Nanobody variants against Chloroflexus aurantiacus acylphosphatase

A tyrosine projecting from a helix was the landmark of this site on the acylphosphatase from Chloroflexus aurantiacus. Around it lay a mixed polar and hydrophobic surface that ran along the helix and onto a neighbouring strand. Every structure and outcome described here was predicted, and none was measured.

The target sequence was: MDLVRAHVFISGRVQGVSFRAYTRDRAREAQVKGWVRNLSDGRVEAVFEGTRPAVQKLISWCYSGPSQAQVERVEVHWEEPTGKEGIFTIVW

The starting nanobody was: EVQLVESGGGLVQPGRSLTLSCAASGFTISNLVLGWYRQAPGKQRELVAAIFDEGAFDADSVKGRFTISRDNAKNSIYLQMNSLRPEDTALYYCAAWDIERNRRYWGQGTQVTVSS

Backbone model:
């Protein structure tokens, strides 16, 4: 299976709105590996590793976030897949 | 000059279907994140569907009823809306997001009213 890896930074009113929990749940549903965390500067950071359609679907969702979020920017960096990411988790 | 122009809105009865169209000019929609937002009176604007290349998302509020698509040859974006409900009544906006330039483009909106 061909993997892609996206490293994503999400800006806006994105912390304290369950962004990480929704991201984990949607990533697990799509069988995407990786992680999500809050950054001290107020952004959310995530790594998505999986099939290209699944990763692209998660990126498109990141422009929405949960209903309480107000996403202002999504920055996407494509990286070489590692093959070493586990089941999608929230990291702290 | 960049423009997004929506069309296809109107008055429809509950349970019926409607297709919205959005024509883009002044830029190519390839490699952009494309979306449909809606805003009902007194509510915040919400993203109801988005597509990035082949990866498509629809919001929980419309799950399984709305499908975003695009036609790169016509430089156009579509929203197929099925099983319409009165709560889908809103002004619908097409949007495109240029990730590299951190720019978002909006259409002017097309009204969808679902009422018996």
């Amino acid at each position: 299976m061909d993997l892609v890896r996206a490293h994503v930074f999400i800006s806006g009113r994105v912390q304290g709105v369950s962004f990480r929990a929704y991201t984990r749940d949607r990533a697990r549903e799509a069988q995407v590996k990786g992680w999500v965390r809050n950054l001290s500067d107020g952004r959310v950071e995530a790594v998505f590793e999986g099939t290209r359609p699944a990763v692209q679907k998660l990126i498109s969702w990141c422009y929405s976030g949960p209903s309480q979020a107000q996403v202002e920017r999504v920055e996407v960096h494509w990286e070489e897949p590692t093959g070493k990411e586990g089941i999608f988790t929230i990291v702290w | 000059e960049v423009q997004l122009v929506e069309s296809g809105g109107g008055l429809v009865q509950p349970g019926r279907s409607l297709t919205l169209s959005c024509a883009a000019s002044g830029f190519t929609i390839s490699n952009l994140v494309l979306g449909w937002y809606r805003q009902a009176p007194g509510k915040q604007r919400e993203l109801v569907a988005a597509i990035f290349d082949e990866g498509a998302f629809d919001a929980d509020s419309v799950k399984g009823r709305f499908t975003i698509s695009r036609d790169n040859a016509k430089n156009s974006i579509y929203l197929q809306m099925n099983s319409l409900r009165p709560e889908d009544t809103a002004l619908y906006y097409c949007a495109a997001w240029d990730i590299e330039r951190n720019r978002r483009y909006w259409g002017q909106g097309t009204q969808v009213t679902v009422s018996s």

Numbering is sequential along each chain and follows no antibody scheme. At the start, target Y63 was met by binder V33 from CDR1, L47 from the framework and W97 from CDR3. In the binder's CDR2, F52 rested on target Q56, I59 and W78, while F57 lay against target R26, W61 and S64. Each mutant was made from, and compared with, the best design so far, called the template.

L32->N, when placed in the starting design, shifted predicted binding far in the favorable direction. Neither side chain at this CDR1 position held a steady contact with the target. Elsewhere, binder E54 settled against target P53, while binder D53 and F57 stopped packing against target Q56 and R26, respectively. Those changes hardly explained so large a gain, which may have arisen within the loop itself. This mutant became the template.

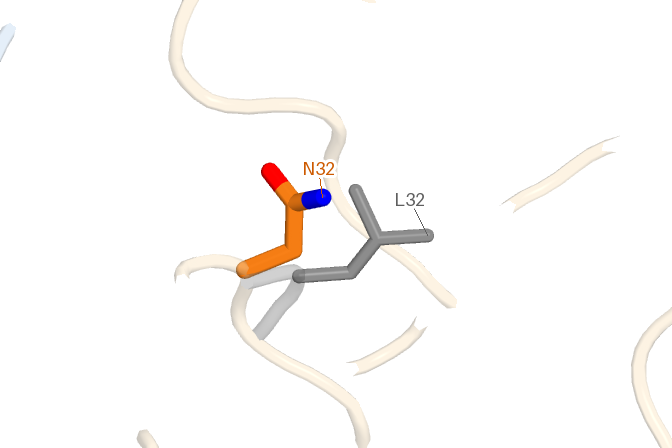
L32->N, with the old side chain gray and the new one orange; target residues, blue in close-ups, are too distant to appear here. Each close-up shows one of several predicted models, with close polar atoms joined by dashes; some don't hold up in repeat predictions, and the text doesn't count them.

The predicted effect of A56->H with I99->H was a large reduction in binding. Binder A56 had only grazed target K57 and S60, whereas I99 in CDR3 had leaned on target V76. The mutant could not be placed reliably on the target. Crowding at 56 or added polarity at 99 could have been responsible.

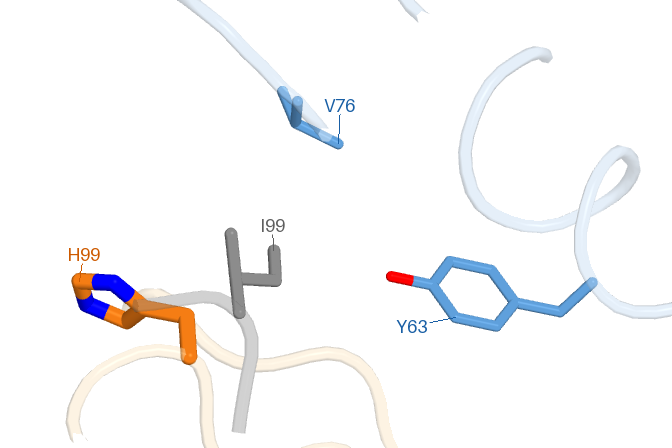
I99->H near target Y63 and V76, with the mutant laid onto the template's pose.

The mutant carrying F52->Q and F57->G was expected to bind far less tightly than the template. The two binder rings had covered target Q56, I59 and W78 on one side and S60, W61 and S64 on the other. Without them no dependable pose emerged, probably because so much nonpolar surface was gone, although the cost of each mutation could not be separated.

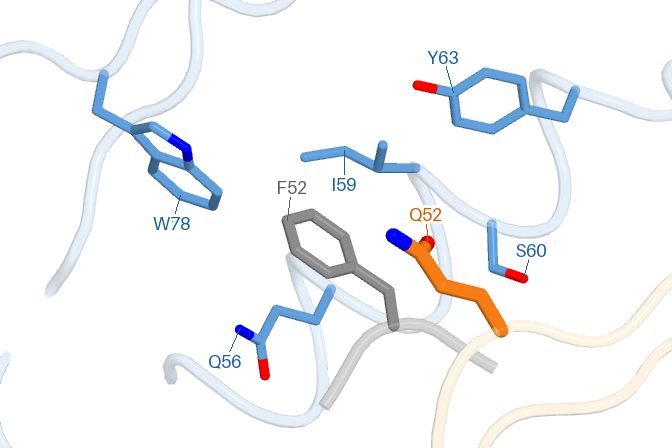
F52->Q among target Q56, I59, S60, Y63 and W78.

For F57->W, the computed verdict was beneficial. Phenylalanine had touched target S60, W61 and S64, and tryptophan kept W61 and S64. Binder E54 also lost its packing against target P53 and its backbone hydrogen bond to target Q56. No new partner accounted for the gain, but the broader indole may have covered the helix more fully. W57 joined N32 in the template.

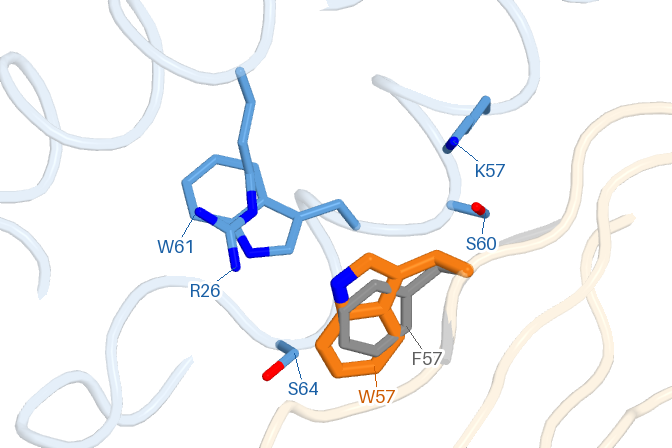
F57->W beside target R26, K57, S60, W61 and S64.

Benchmarked against that template, W57->L ranked far lower for predicted binding. The indole had lain on target W61 and S64, and with leucine the complex had no well-defined arrangement. Hydrophobicity alone was apparently insufficient: this patch seemed to prefer a flat aromatic face to a short, branched side chain.

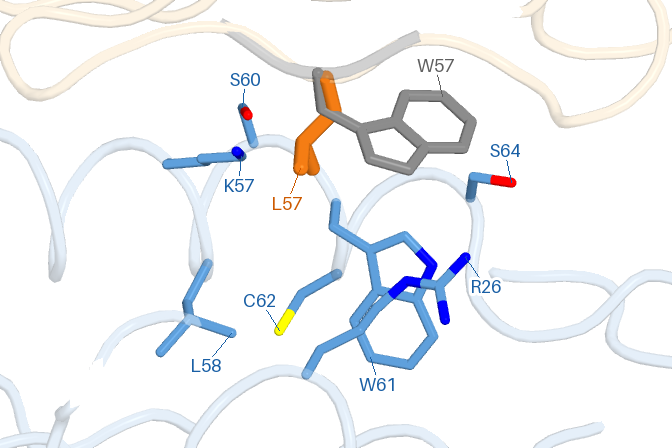
W57->L laid onto the template's pose, near target R26, K57, S60, W61 and S64.

Introducing E54->I shifted modelled binding sharply for the worse. The glutamate had only skimmed target P53 and Q56, while isoleucine packed against the proline and restored the backbone hydrogen bond to the glutamine. The contacts therefore did not explain the loss. Perhaps a beta-branched, nonpolar residue suited this part of CDR2 poorly.

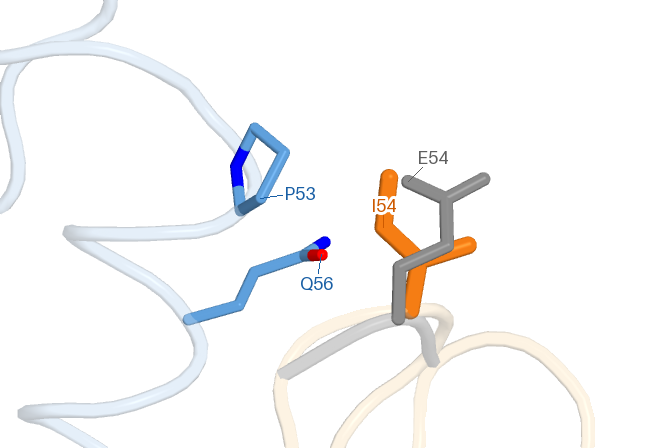
E54->I next to target P53 and Q56.

Judged against the template, the effect of A56->E with I99->F was a steep fall in predicted binding. A charge replaced the methyl group near target K57 and S60, and a rigid ring replaced the isoleucine on target V76. The pose was too uncertain to interpret, and either larger side chain might have been hard to accommodate.

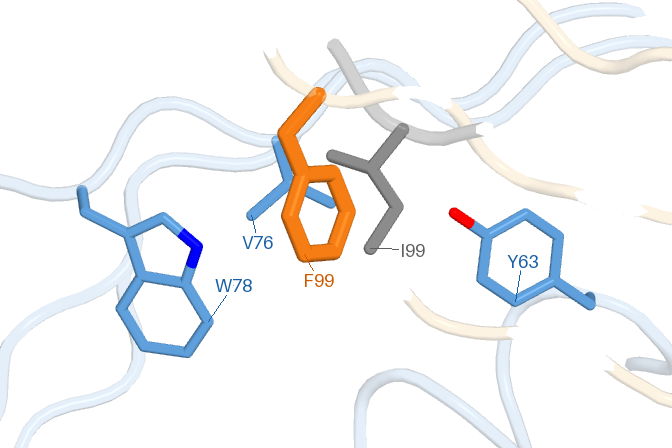
I99->F with target Y63, V76 and W78.

The mutant combining F52->Y and R103->E was expected to bind more tightly than the template. Tyrosine preserved the ring's packing against target Q56, I59 and W78 and added a hydrogen bond to W78. Binder position 103 made no lasting target contact with either charge. The new bond was an attractive explanation, but the charge reversal could also have contributed, and neither mutation was tested alone. Both were carried into the template.

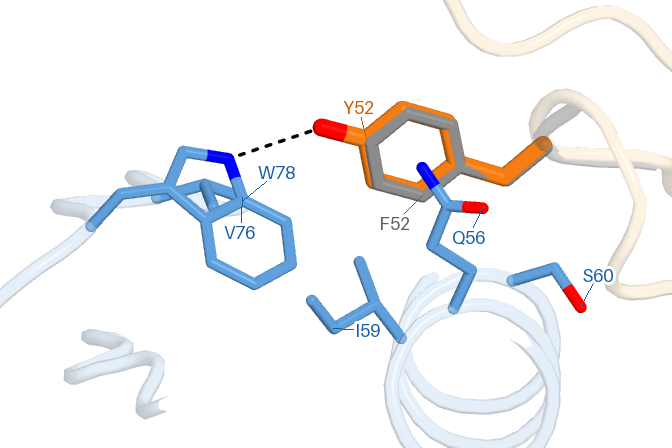
F52->Y surrounded by target Q56, I59, S60, V76 and W78.

The computed verdict on G55->D was detrimental. Glycine had lightly brushed target P53, Q56, K57 and S60; aspartate packed against K57, and the pose shifted. Binder framework residues R45, E46 and L47 gained hydrogen bonds to target Q70, Q68 and S67, respectively, but binder L47, A50 and Y52 came away from target Y63, S60 and I59. The new polar contacts apparently did not repay the lost packing.

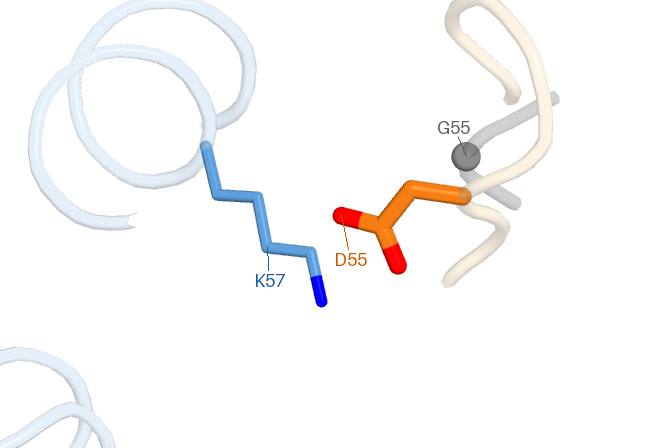
G55->D beside target K57, with the old binder laid onto the new pose.

Set against the template, Y52->T ranked far lower in predicted binding. Tyrosine had spanned target Q56, I59 and W78, and the threonine mutant found no convincing placement. Threonine retained a hydroxyl but presumably lacked the reach to bond with target W78 and the surface to replace the ring.

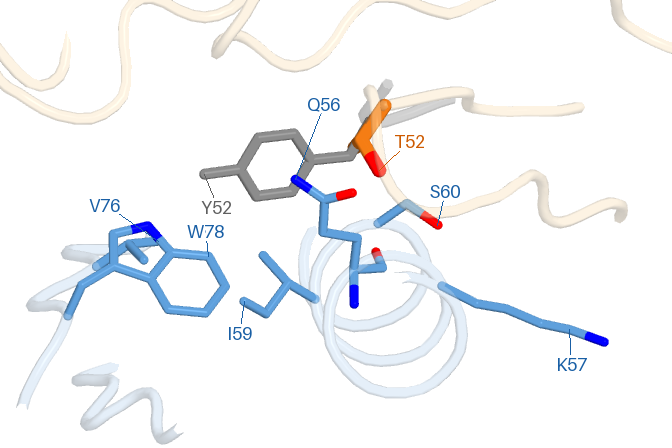
Y52->T laid onto the template's pose, facing target Q56, I59, S60, V76 and W78.

W97->I and R104->W, placed together in the template, weakened modelled binding greatly. Binder W97 had rested against target Y63, while R104 had scarcely reached target V71 and E72. No trustworthy pose remained. Losing the aromatic partner of target Y63 was a plausible cause, though the bulky ring at 104 could not be excluded.

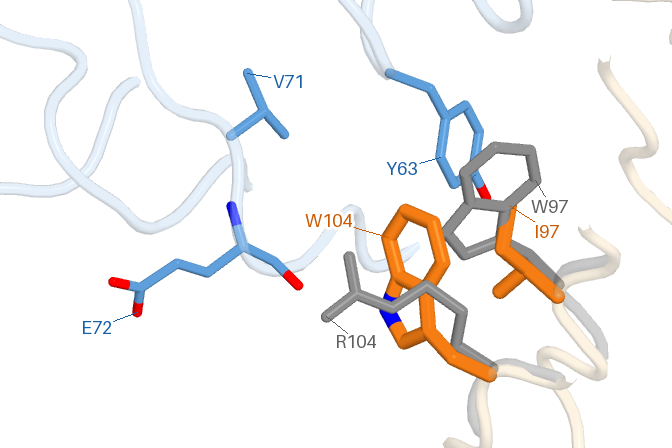
W97->I and R104->W laid onto the template's pose, with target Y63, V71 and E72.

The effect of V33->W on computed binding was a large reduction. Like valine, tryptophan touched target Y63, and it also packed against target S60 and hydrogen-bonded to its backbone. CDR2 picked up some contacts, but binder L47 lost target Y63 and S64, and binder A50 lost target S60. The indole seemed to make room for itself by lifting its neighbours off the helix.

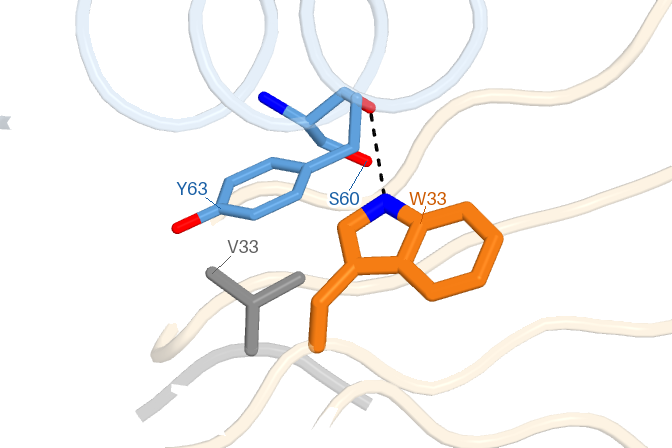
V33->W against target S60 and Y63.

The I99->L mutant was predicted to bind about as well as the template. Leucine sat on target V76 as isoleucine had, suggesting that either aliphatic shape would serve. Binder E54 gained a contact with target R52, while binder D53 lost its hydrogen bond to target Q56. The template kept I99.

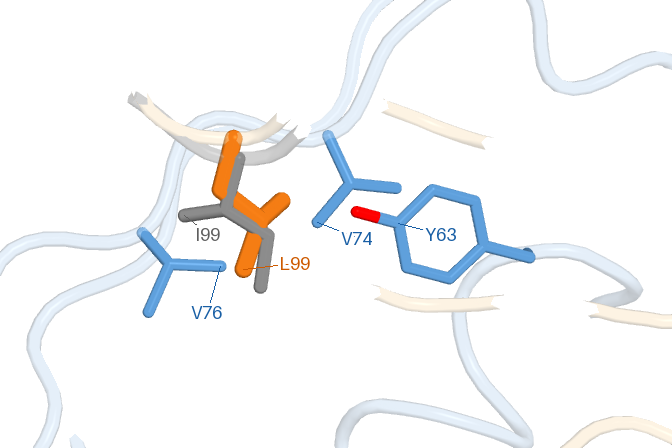
I99->L near target Y63, V74 and V76.

For G55->A, the prediction came out detrimental. Alanine turned glycine's glancing approach into packing against target P53, Q56 and K57, and binder D53 gained packing against target Q56, so lost contacts were not the cause. Since aspartate had also fared worse, the loop may have needed glycine's small size or backbone freedom.

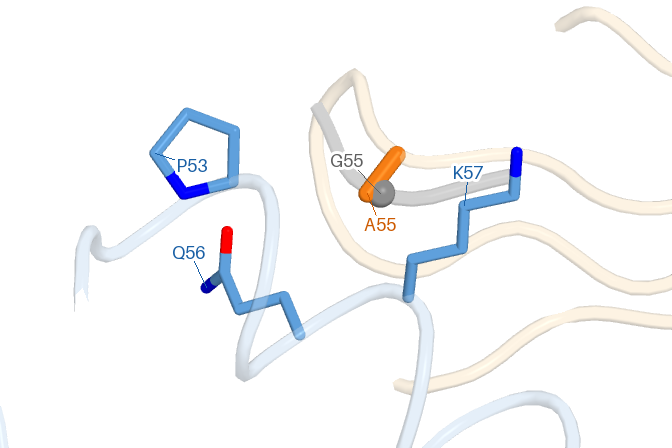
G55->A alongside target P53, Q56 and K57.

Compared with the template, V33->E ranked far lower for modelled binding. Valine had offered target Y63 a compact nonpolar surface, and with glutamate the binder's position became uncertain. Burying a carboxylate without a compensating partner is costly, which was a likely difficulty here.

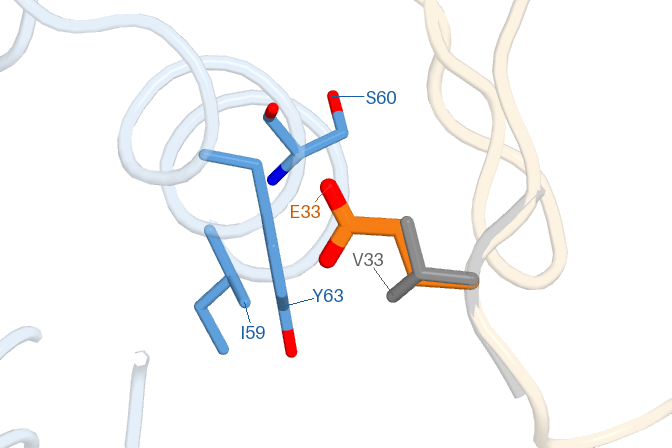
V33->E laid onto the template's pose, close to target I59, S60 and Y63.

Putting W97->Y into the template shifted predicted binding unfavorably. Tyrosine still met target Y63, and the other contacts were unchanged. The smaller, hydroxyl-bearing ring probably covered its partner less well than the indole had.

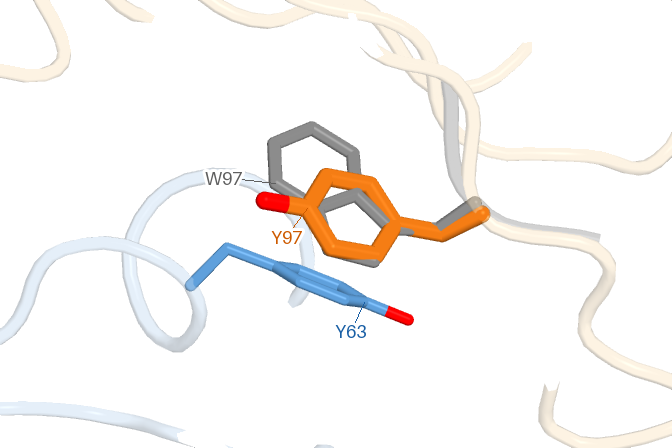
W97->Y beside target Y63.

The modelled effect of W97->V was a severe reduction in binding. Valine also reached target Y63, and binder R104 gained a hydrogen bond to the backbone of target E72. The order of tryptophan, tyrosine and then valine suggested that the breadth of the surface meeting target Y63 mattered more than the mere presence of a contact.

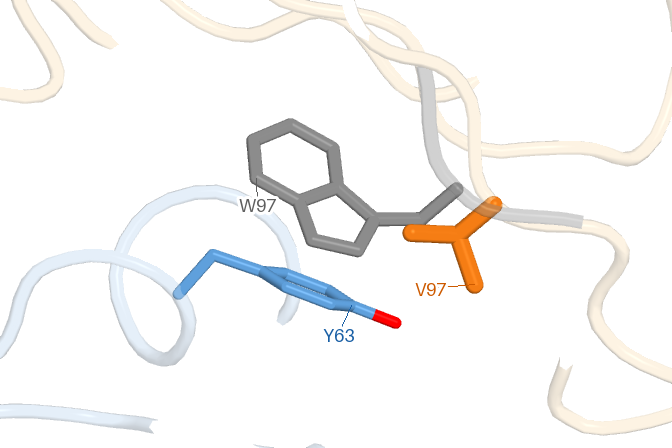
W97->V facing target Y63.

The N102->E mutant was expected to bind less tightly than the template. Asparagine had lain against target R73, and glutamate kept that contact while adding a salt bridge. Some packing appeared elsewhere, but binder L47 left target Y63, binder W57 left target S64, and binder D53 lost its hydrogen bond to target Q56. An ion pair competing with water may have been worth too little to offset these changes.

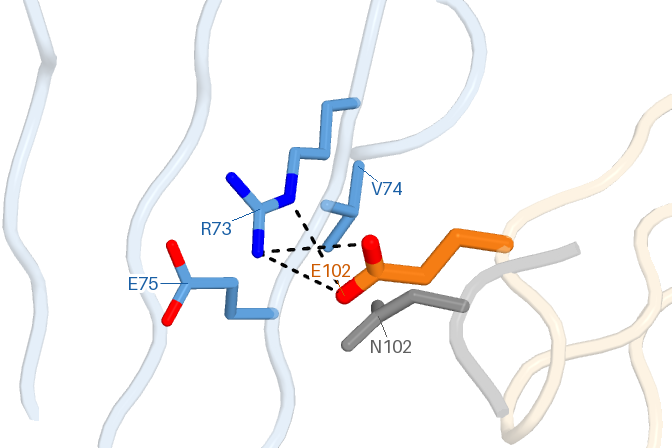
N102->E with target R73, V74 and E75.

The computed verdict on V33->M with I99->Y was strongly detrimental. Compact side chains on target Y63 and V76 gave way to longer ones, and the mutant could not be positioned with any certainty. Crowding would have fitted the earlier results at both positions, but neither mutation could be singled out.

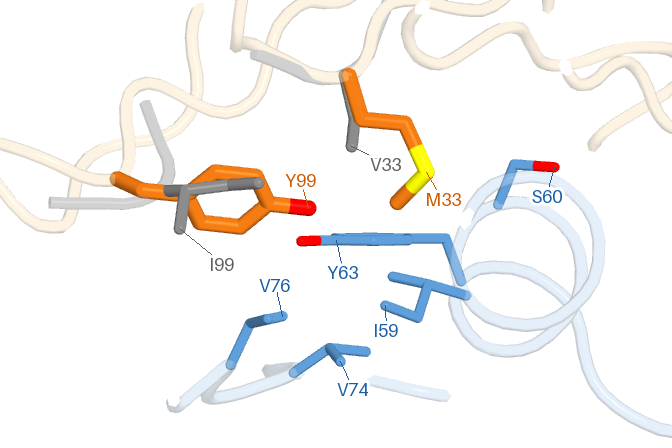
V33->M and I99->Y laid onto the template's pose, among target I59, S60, Y63, V74 and V76.

The best design overall carried L32->N, F52->Y, F57->W and R103->E. It ranked far above the start for predicted binding, and its interface was modelled with confidence.

Its sequence was: EVQLVESGGGLVQPGRSLTLSCAASGFTISNNVLGWYRQAPGKQRELVAAIYDEGAWDADSVKGRFTISRDNAKNSIYLQMNSLRPEDTALYYCAAWDIERNERYWGQGTQVTVSS

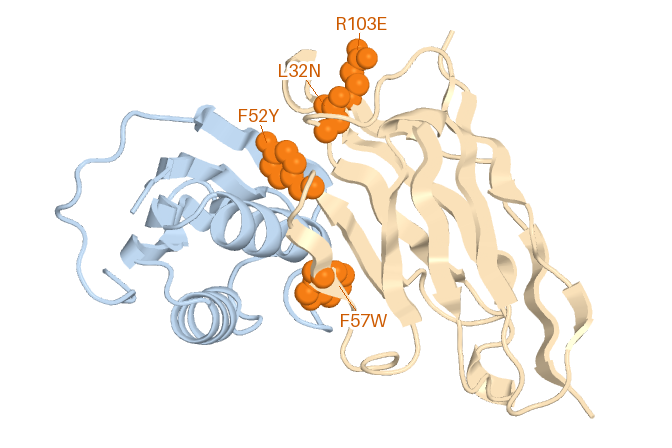
The final complex, with the target pale blue, the binder pale orange and the side chains that differ from the start as orange spheres.

The predictions favored aromatic side chains spread along the target helix: binder W97 against target Y63, binder W57 against target W61 and S64, and binder Y52 against target Q56, I59 and W78. Alongside them, they preferred a compact valine at binder 33 and isoleucine or leucine at binder 99, facing target V76. Binder L47 and A50 on the helix, D53 at target Q56 and N102 at target R73 completed the interface. Binder N32, E54 and G55 were favored despite little or no direct contact, while E103 was supported only in company with Y52. The changes to avoid, on these predictions, were shrinking the aromatics, putting bulk or negative charge at 33, adding a side chain at 55, and accepting a new hydrogen bond or salt bridge at the expense of the packing around target Y63.